Q: The target is the AbiEi antitoxin C-terminal domain-containing protein from Cellulomonas.

Target sequence: MADALSLLPAPCVLPRLVRRGDLPPGEWVGMQLDGVLVALTDDVAVTTERPPEPGDRAQALAPALPRHGVLGRDAAAWVHAGGRAPARACVLVPVGVRRPDARPDRASAETVFAQGDVVVVAGVPVTSPVRTGADVARWVEGAAAVERLVALASCGVDLQEVRARLAAMTGRRHVRRAFGALEDASERVASLGVARGEPQRSASSGRAPVMR

Starting nanobody, numbered sequentially: QVQLVESGGGLVQAGGSLRLSCAASGRTSSINAMGWYRQAPGKQRELVAAISRGGSTLYGDFVKGRFTISRGNAKNTVYLQMNSLSVEDTAVYYCAASRFNLDLEVAMLERQVDYWGQGTQVTVSS

Backbone model:
């Protein structure tokens, strides 16, 4: 009679990224309670030996990408900066490419990409941090846009570069409200620096934040 | 509608060299990047080298300076010069092309490739 351990695949080593559908029903919840896994989304978790990183988040959303698709807007912001996972993966496709079929787990839109607008994160095409800031300001509504922008800034994104990118989009949809969201985020970032007791920027402090 | 035709594959002894060619025909003005993938038996397909319309290049980490990608004068042909070949280089080599007009690393991701050649076998004997 084989014991229960002989039924496990050998070797018994968890991959870094674990999908809910690959586990027996009780193990998803149990492994999280035991501190073995931490959820990134409703259906994807990572092992807990180190904190989640942008590559883990990008890989979590990769199955939603069609050919020529790029993770964008609040999905890209989440990849770069973490926080609340998006309800649906936003997928951007270039103008002239057929939009992917609708799915409950993704939303799609067409856009024009300029050079430097897309980066590769763990093999996954994602809008660059600066382009992501501009898109979040334009397309994510209300307080959520400000939260995403603040999170990007906390990871080292320069909101003045985001402002410059938005200014190049003058005349496109939602650009005016995007400046409003960006202004609100900039004020909140400045307030957080004061609340933490950080000195006002001095000429002698030249180190840029490290993006994580 | 683009066709990619590889040539130059074959059998070579370890330490030897081969030069692969890929000729593109059809509506080639739409191509913004070209390159080479390879697939060894039982392994995943992997990028070997790529070159953009503007001449920038990208190489897989395993290349380690042994291979060089270049374009012909008419820019519809790409070449892969492969030197210091070893048995680990044995694979089918596929020409690949992308219409995606972005940075080369993005344009030549396998999921972004629009056109594939039929492949040419490279076999390196010890």
């Amino acid at each position: 009679m084989a014991d229960a351990l002989s039924l496990l695949p050998a070797p018994c080593v968890l991959p870094r990224l674990v999908r809910r559908g690959d586990l027996p029903p009780g193990e998803w919840v149990g492994m999280q309670l035991d501190g073995v896994l931490v959820a990134l989304t409703d259906d994807v978790a990572v092992t807990t030996e180190r904190p989640p990183e942008p590559g883990d988040r990008a890989q979590a959303l990769a199955p939603a990408l069609p050919r020529h698709g790029v993770l964008g807007r609040d999905a890209a912001a989440w990849v770069h900066a973490g926080g609340r996972a998006p309800a649906r993966a936003c997928v951007l496709v270039p103008v002239g490419v057929r939009r992917p079929d609708a799915r409950p787990d993704r939303a799609s839109a067409e856009t024009v990409f300029a050079q430097g607008d897309v980066v590769v994160v763990a093999g996954v095409p994602v809008t660059s941090p600066v382009r992501t800031g501009a898109d979040v300001a334009r397309w994510v509504e209300g307080a959520a846009a400000v939260e995403r922008l603040v999170a990007l800034a906390s990871c080292g994104v320069d909101l003045q570069e985001v402002r410059a990118r938005l200014a190049a989009m003058t005349g496109r949809r939602h650009v005016r409200r995007a400046f409003g969201a960006l202004e609100d985020a900039s004020e909140r970032v400045a307030s957080l620096g004061v609340a933490r007791g950080e000195p006002q920027r001095s000429a002698s402090s030249g180190r840029a934040p490290v993006m994580r | 509608q683009v066709q990619l035709v590889e040539s130059g594959g074959g059998l070579v002894q370890a330490g030897g060299s081969l030069r692969l060619s890929c000729a593109a025909s059809g509506r080639t003005s739409s191509i913004n990047a070209m390159g080479w993938y390879r697939q060894a038996p039982g392994k995943q397909r992997e990028l070997v080298a790529a070159i953009s319309r503007g001449g920038s290049t990208l190489y897989g980490d395993f290349v380690k300076g042994r291979f060089t990608i270049s374009r012909g004068n008419a820019k519809n042909t790409v070449y892969l010069q492969m030197n210091s070949l070893s048995v680990e280089d044995t694979a089918v080599y596929y020409c690949a092309a992308s219409r995606f007009n972005l940075d080369l690393e993005v344009a030549m991701l396998e999921r972004q490739v629009d056109y594939w050649g039929q492949g040419t076998q490279v076999t390196v004997s010890s």

A: All structures and binding changes here are computed predictions, not observations.

Q: How does the binder's V106L variant stack up against the starting design on binding?

A: It is predicted to fall far behind. V106, in the binder's CDR3 loop, rests against V118 on a target strand. With leucine there is no reliable bound arrangement, so its longer, differently branched side chain may fit poorly. The starting design remains the incumbent.

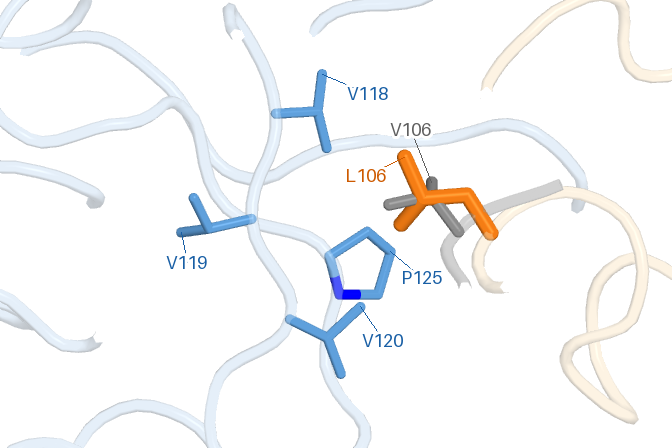
V106L is shown near target V118, V120 and P125, with the old side chain gray, the new one orange and target residues blue. The close-ups each come from a single predicted structure, whose polar contacts are dashed; a bond that most other predictions lack is treated as absent in the text.

Q: Any binding penalty from E105Y, next door?

A: Yes, a penalty is predicted. Binder E105 lies against target V120, presumably using the carbon stretch of its side chain. The tyrosine variant cannot be placed with confidence; perhaps a rigid ring cannot lie the same way.

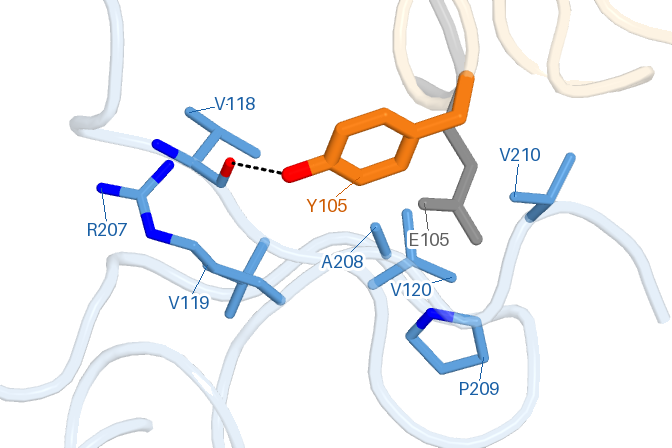
E105Y is shown near target V118, V119 and V120.

Q: Would L102K outcompete the incumbent for the target?

A: No, it is expected to lose badly. L102, also in CDR3, touches target F113 and V118, and the lysine variant has no dependable placement. A charge plausibly suits this hydrophobic patch poorly.

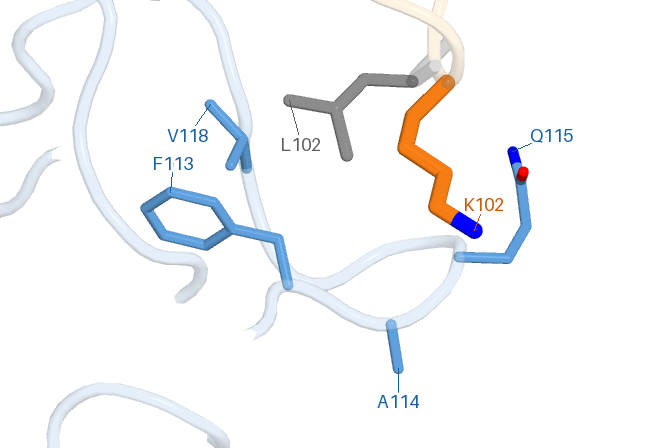
L102K is shown near target F113, Q115 and V118.

Q: True or false: L102I, V106W and L109Y together would favor binding.

A: False; predicted binding is far worse. In the incumbent's CDR3, L102 meets target F113 and V118, V106 meets target V118, and L109 meets target V120 and P125. The variant has no convincing bound structure. The large rings may crowd this surface, but no single substitution can be blamed.

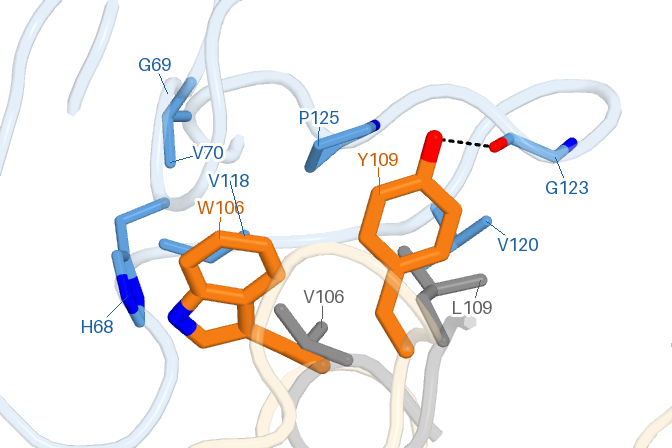
V106W and L109Y are shown near target V118, V120 and P125.

Q: After D103E, does binding go down?

A: No, it is predicted to go up. D103 in CDR3 only grazes target Q115, G116 and V118, whereas glutamate hydrogen-bonds to the backbone of target G116. The charge is unchanged, so the extra reach is the likely advantage. D103E joins the incumbent.

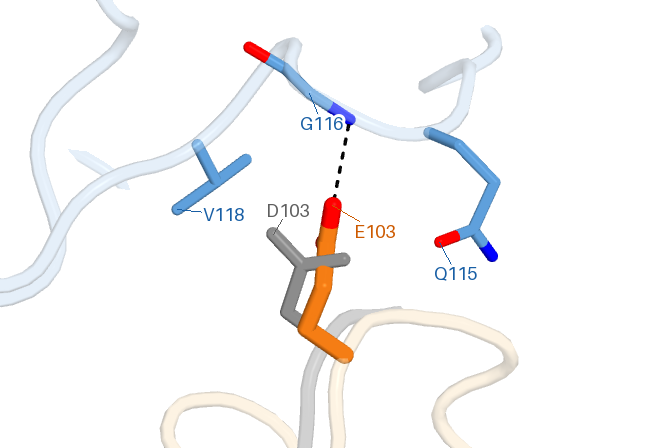
D103E is shown near target Q115, G116 and V118.

Q: Is Y115D worth making in the binder?

A: Not for binding; little change is expected. Y115, at the end of CDR3, just brushes target R67, and aspartate makes no lasting contact. There seems little to lose here, and the incumbent keeps its tyrosine.

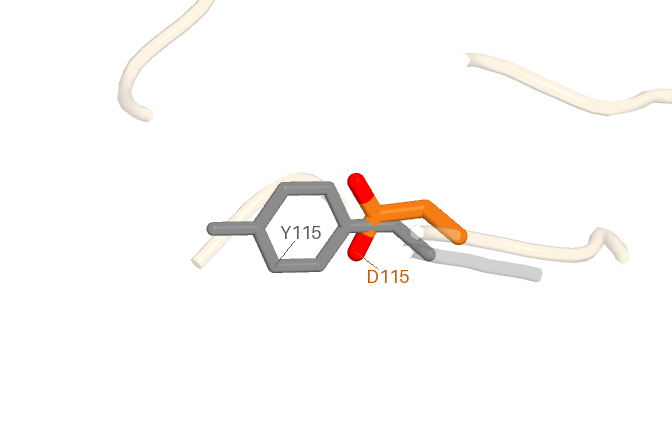
Y115D is shown with no target residue close enough to draw.

Q: How does the combination of R99L, L102G and Y115A compare with the incumbent?

A: Far behind it, by prediction. In CDR3, R99 and Y115 lose their faint contacts with target H68 and R67 respectively, and L102 loses target F113 and V118. Binder E103 gains a hydrogen bond to target Q115, which does not compensate. Glycine removes a hydrophobic side chain and may loosen the loop, though this step does not isolate its effect.

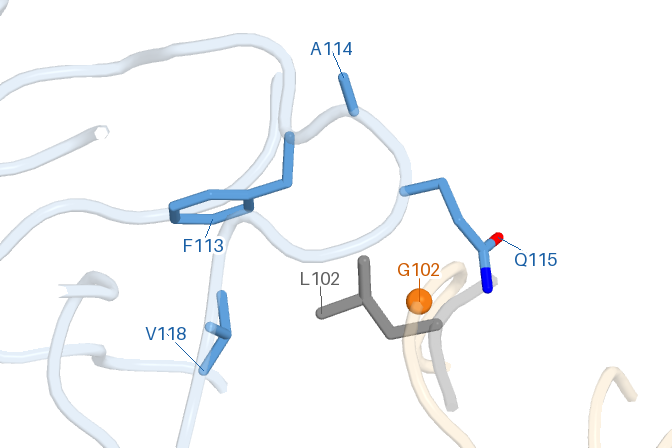
L102G is shown near target F113, Q115 and V118.

Q: Does Q112F carry a binding penalty?

A: None; it is a predicted bonus. Q112 in CDR3 leans on target H68, while phenylalanine reaches target V70 and P125 as well. The ring plausibly covers this largely nonpolar spot better than an amide can. Elsewhere, binder F100 gains contact with target V97, and binder R111 gains hydrogen bonds to the target backbone at L65 and P66, although binder L102 leaves target V118. The incumbent now carries D103E and Q112F.

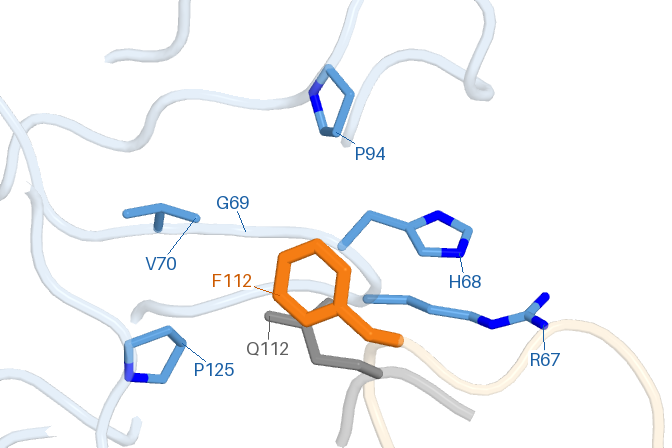
Q112F is shown near target H68, V70 and P125.

Q: Would R111N beat the incumbent to the target?

A: Plausibly not; they are predicted to be evenly matched. R111 in CDR3 lies against target L65 and P125 and hydrogen-bonds to the backbone of target L65 and P66. Asparagine keeps only the P66 bond and an existing backbone-to-backbone bond with target H68. Arginine's other contacts therefore seem dispensable, but the incumbent is unchanged.

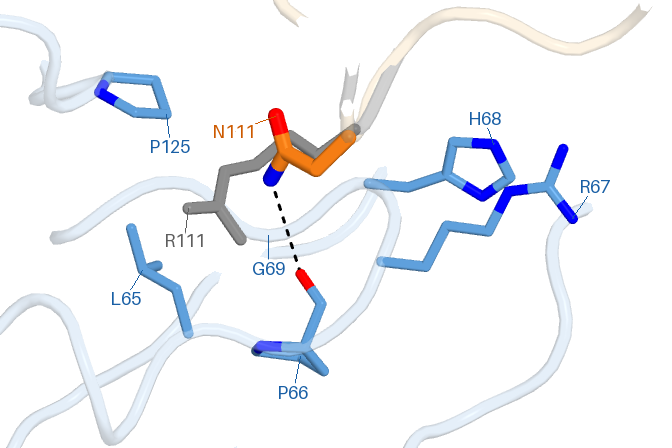
R111N is shown near target L65, P66, H68 and P125.

Q: True or false: F100P, F112R and V113A together would improve on the incumbent.

A: False; they are predicted to disfavor binding heavily. In the incumbent's CDR3, F100 touches target H68, P94 and V97, F112 covers target H68, V70 and P125, and the V113 backbone hydrogen-bonds to target R67. No trustworthy complex emerges for the variant. Replacing the useful ring at binder position 112 with a charge is one suspect, but the other substitutions could also disturb the loop.

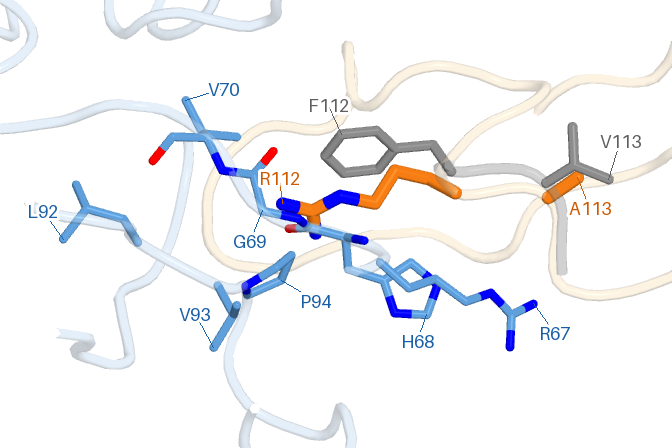
F112R and V113A are shown near target R67, H68 and V70, with the variant laid onto the earlier design's pose.

Q: Does binding drop after R99T?

A: Yes, it is predicted to drop. R99, early in CDR3, only skims target H68, G96 and V97, and threonine holds no contact. Binder L102 also slips off target F113. An indirect effect on the loop is possible, but the direct contacts explain little.

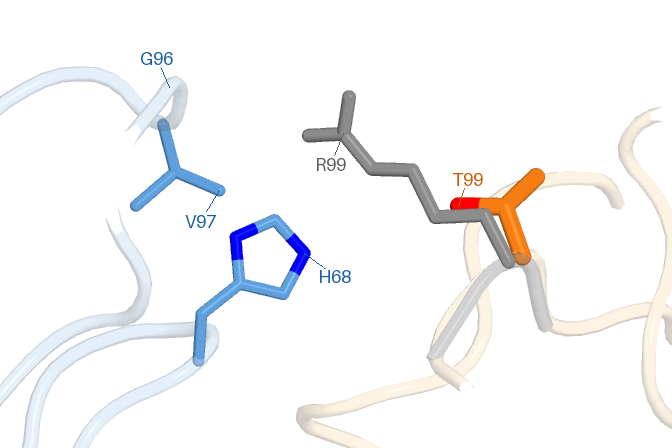
R99T is shown near target H68, G96 and V97.

Q: What about L102H for the binder? Is it worth it?

A: Probably not; binding is predicted to fall. Histidine trades leucine's contact with target F113 for contacts with target Q115 and V118, including a hydrogen bond to the V118 backbone. Binder F100 gains target F113 but leaves H68 and V97, and binder R111 loses its bond to target P66. The more polar ring seems to win its hydrogen bond at the cost of rearranging CDR3.

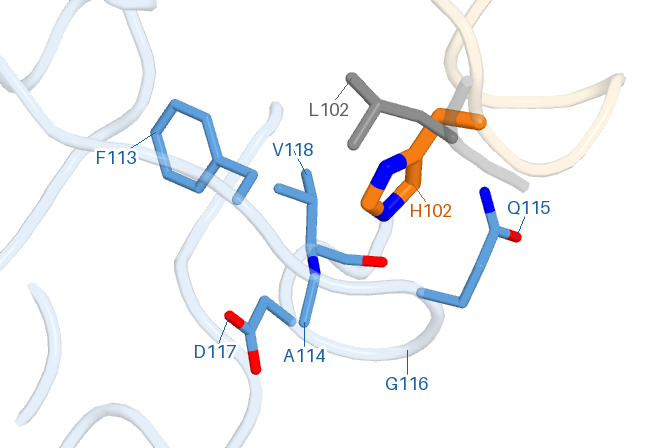
L102H is shown near target F113, Q115 and V118.

Q: Where does E110P stand against the incumbent on binding?

A: Roughly level in the predictions, so it is not adopted at this step. Neither residue at this CDR3 position keeps contact with the target, and the loop apparently tolerates proline. Binder L102 loses target F113 here too, which suggests that losing this contact alone need not be costly.

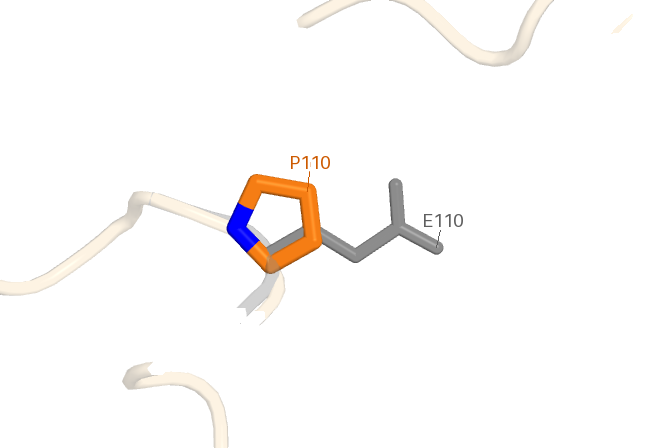
E110P is shown with no target residue near enough to draw.

Q: Is there a binding cost to D114R?

A: Yes, a large predicted one. D114 in CDR3 forms a salt bridge with target R67 and a hydrogen bond to target H68. The arginine variant has no reliable bound position, probably because reversing the charge turns attraction to R67 into repulsion.

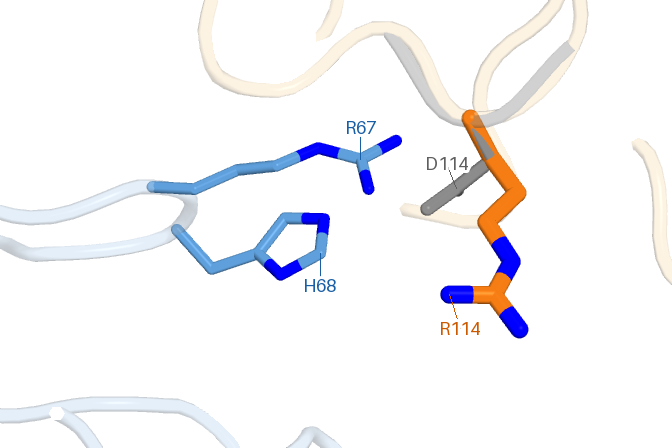
D114R is shown near target R67 and H68, with the variant laid onto the earlier design's pose.

Q: Would F100D outcompete the incumbent?

A: No, it is expected to lose. Aspartate hydrogen-bonds to target H68 but gives up the ring's packing against target H68, P94 and V97. Losses spread along CDR3: L102 leaves target F113, R111 loses its bond to target P66, and F112 leaves target V70. The cause could be the new charge or the missing ring.

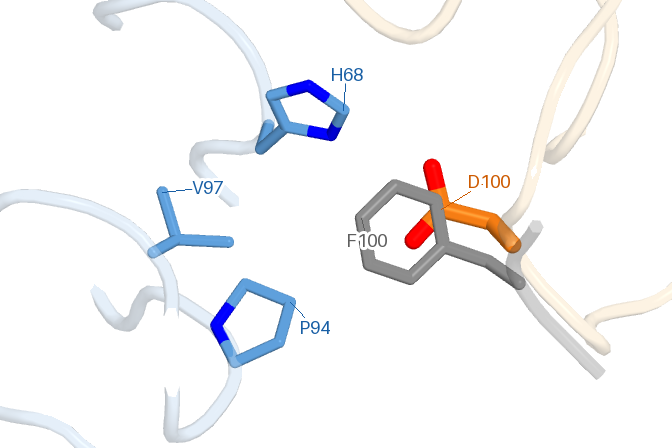
F100D is shown near target H68, P94 and V97.

Q: True or false: relative to the incumbent, F100S, E110P and R111N together would favor binding.

A: True, according to the prediction, and all three CDR3 substitutions are carried forward. Binder S100 gives up the ring's contacts, and P110, like the glutamate, makes no steady ones. Binder N111 sheds arginine's contacts with target L65 and P125, keeps the bonds to the target backbone at P66 and H68, and adds one at G69. Binder V113 loses its backbone bond to target R67.

The G69 bond may help, but E110P and R111N are each neutral alone and F100S has no separate test, so none earns the credit. The ring at binder position 100 is evidently dispensable here, hinting that the trouble with F100D is the aspartate itself.

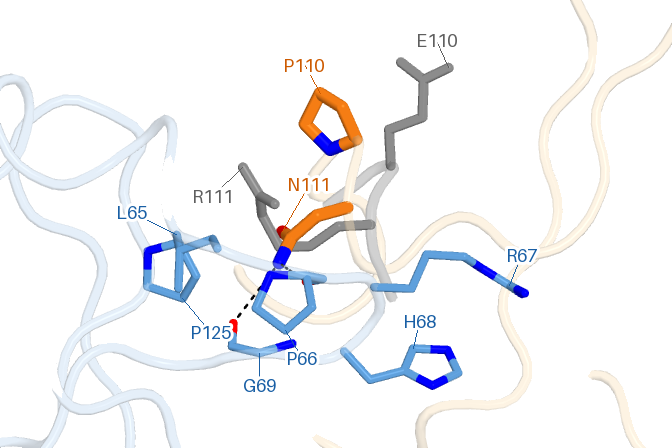
R111N and E110P are shown with target P66, H68 and G69.

Q: With E103Q, V106M and L109A, does binding go down?

A: Yes, predicted binding drops sharply. In CDR3, Q103 keeps the bond to the target G116 backbone, and M106 touches target F113 as well as V118. Binder A109 retains target P125 but loses leucine's reach to V120 and G123. Binder E105 also loses target V120, binder F112 loses target P125, and binder D114 loses its bond to target H68.

New contacts from binder Q44, L102 and N111, to target Q59, P94 and L65 respectively, do not make up for this. Enlarging one hydrophobic side chain while shrinking another may shift the binder, though their separate effects are unknown.

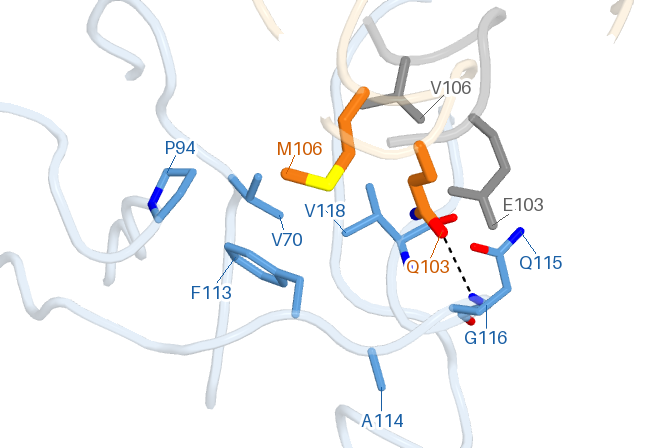
E103Q and V106M are shown near target F113, G116 and V118.

Q: Which design comes out best overall?

A: The one carrying F100S, D103E, E110P, R111N and Q112F. It is predicted to bind far better than the starting nanobody, with a confidently modelled interface.

Final sequence: QVQLVESGGGLVQAGGSLRLSCAASGRTSSINAMGWYRQAPGKQRELVAAISRGGSTLYGDFVKGRFTISRGNAKNTVYLQMNSLSVEDTAVYYCAASRSNLELEVAMLPNFVDYWGQGTQVTVSS

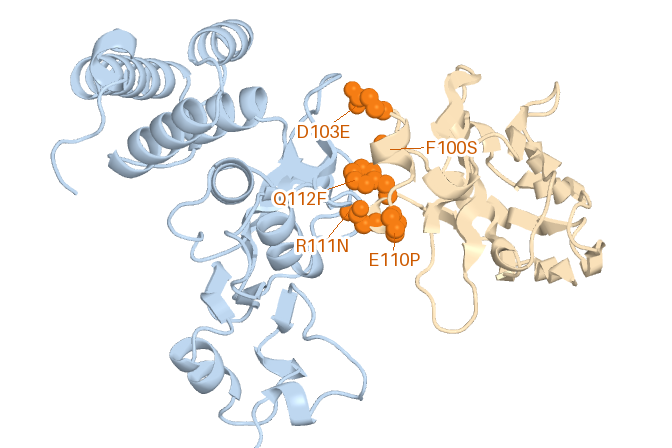
The whole final complex is shown with the target pale blue, the binder pale orange and the side chains that differ from the start as orange spheres.

Q: What does this target want from a binder?

A: The predictions favor a CDR3 that combines hydrophobic packing with hydrogen bonds to the backbone of target loops. Binder L102, V106 and L109 supply aliphatic side chains for target F113, V118 and the V120, G123 and P125 patch respectively, with binder E105 also lying against V120. Phenylalanine at binder position 112 covers target H68, V70 and P125.

Among the binder's polar positions, they favor glutamate over aspartate at 103, to reach target G116, and aspartate at 114, to pair with target R67 and H68. Position 111 suits a hydrogen-bond donor for the target backbone around P66, either asparagine or arginine. Positions 110 and 115 look more forgiving.

They disfavor a positive charge at binder position 114, lysine or histidine at 102, leucine at 106, tyrosine at 105 and aspartate at 100, as well as resizing several of the aliphatic residues at once. Threonine at 99 is also disfavored, even though binder R99 ends up close to the like charge of target R67.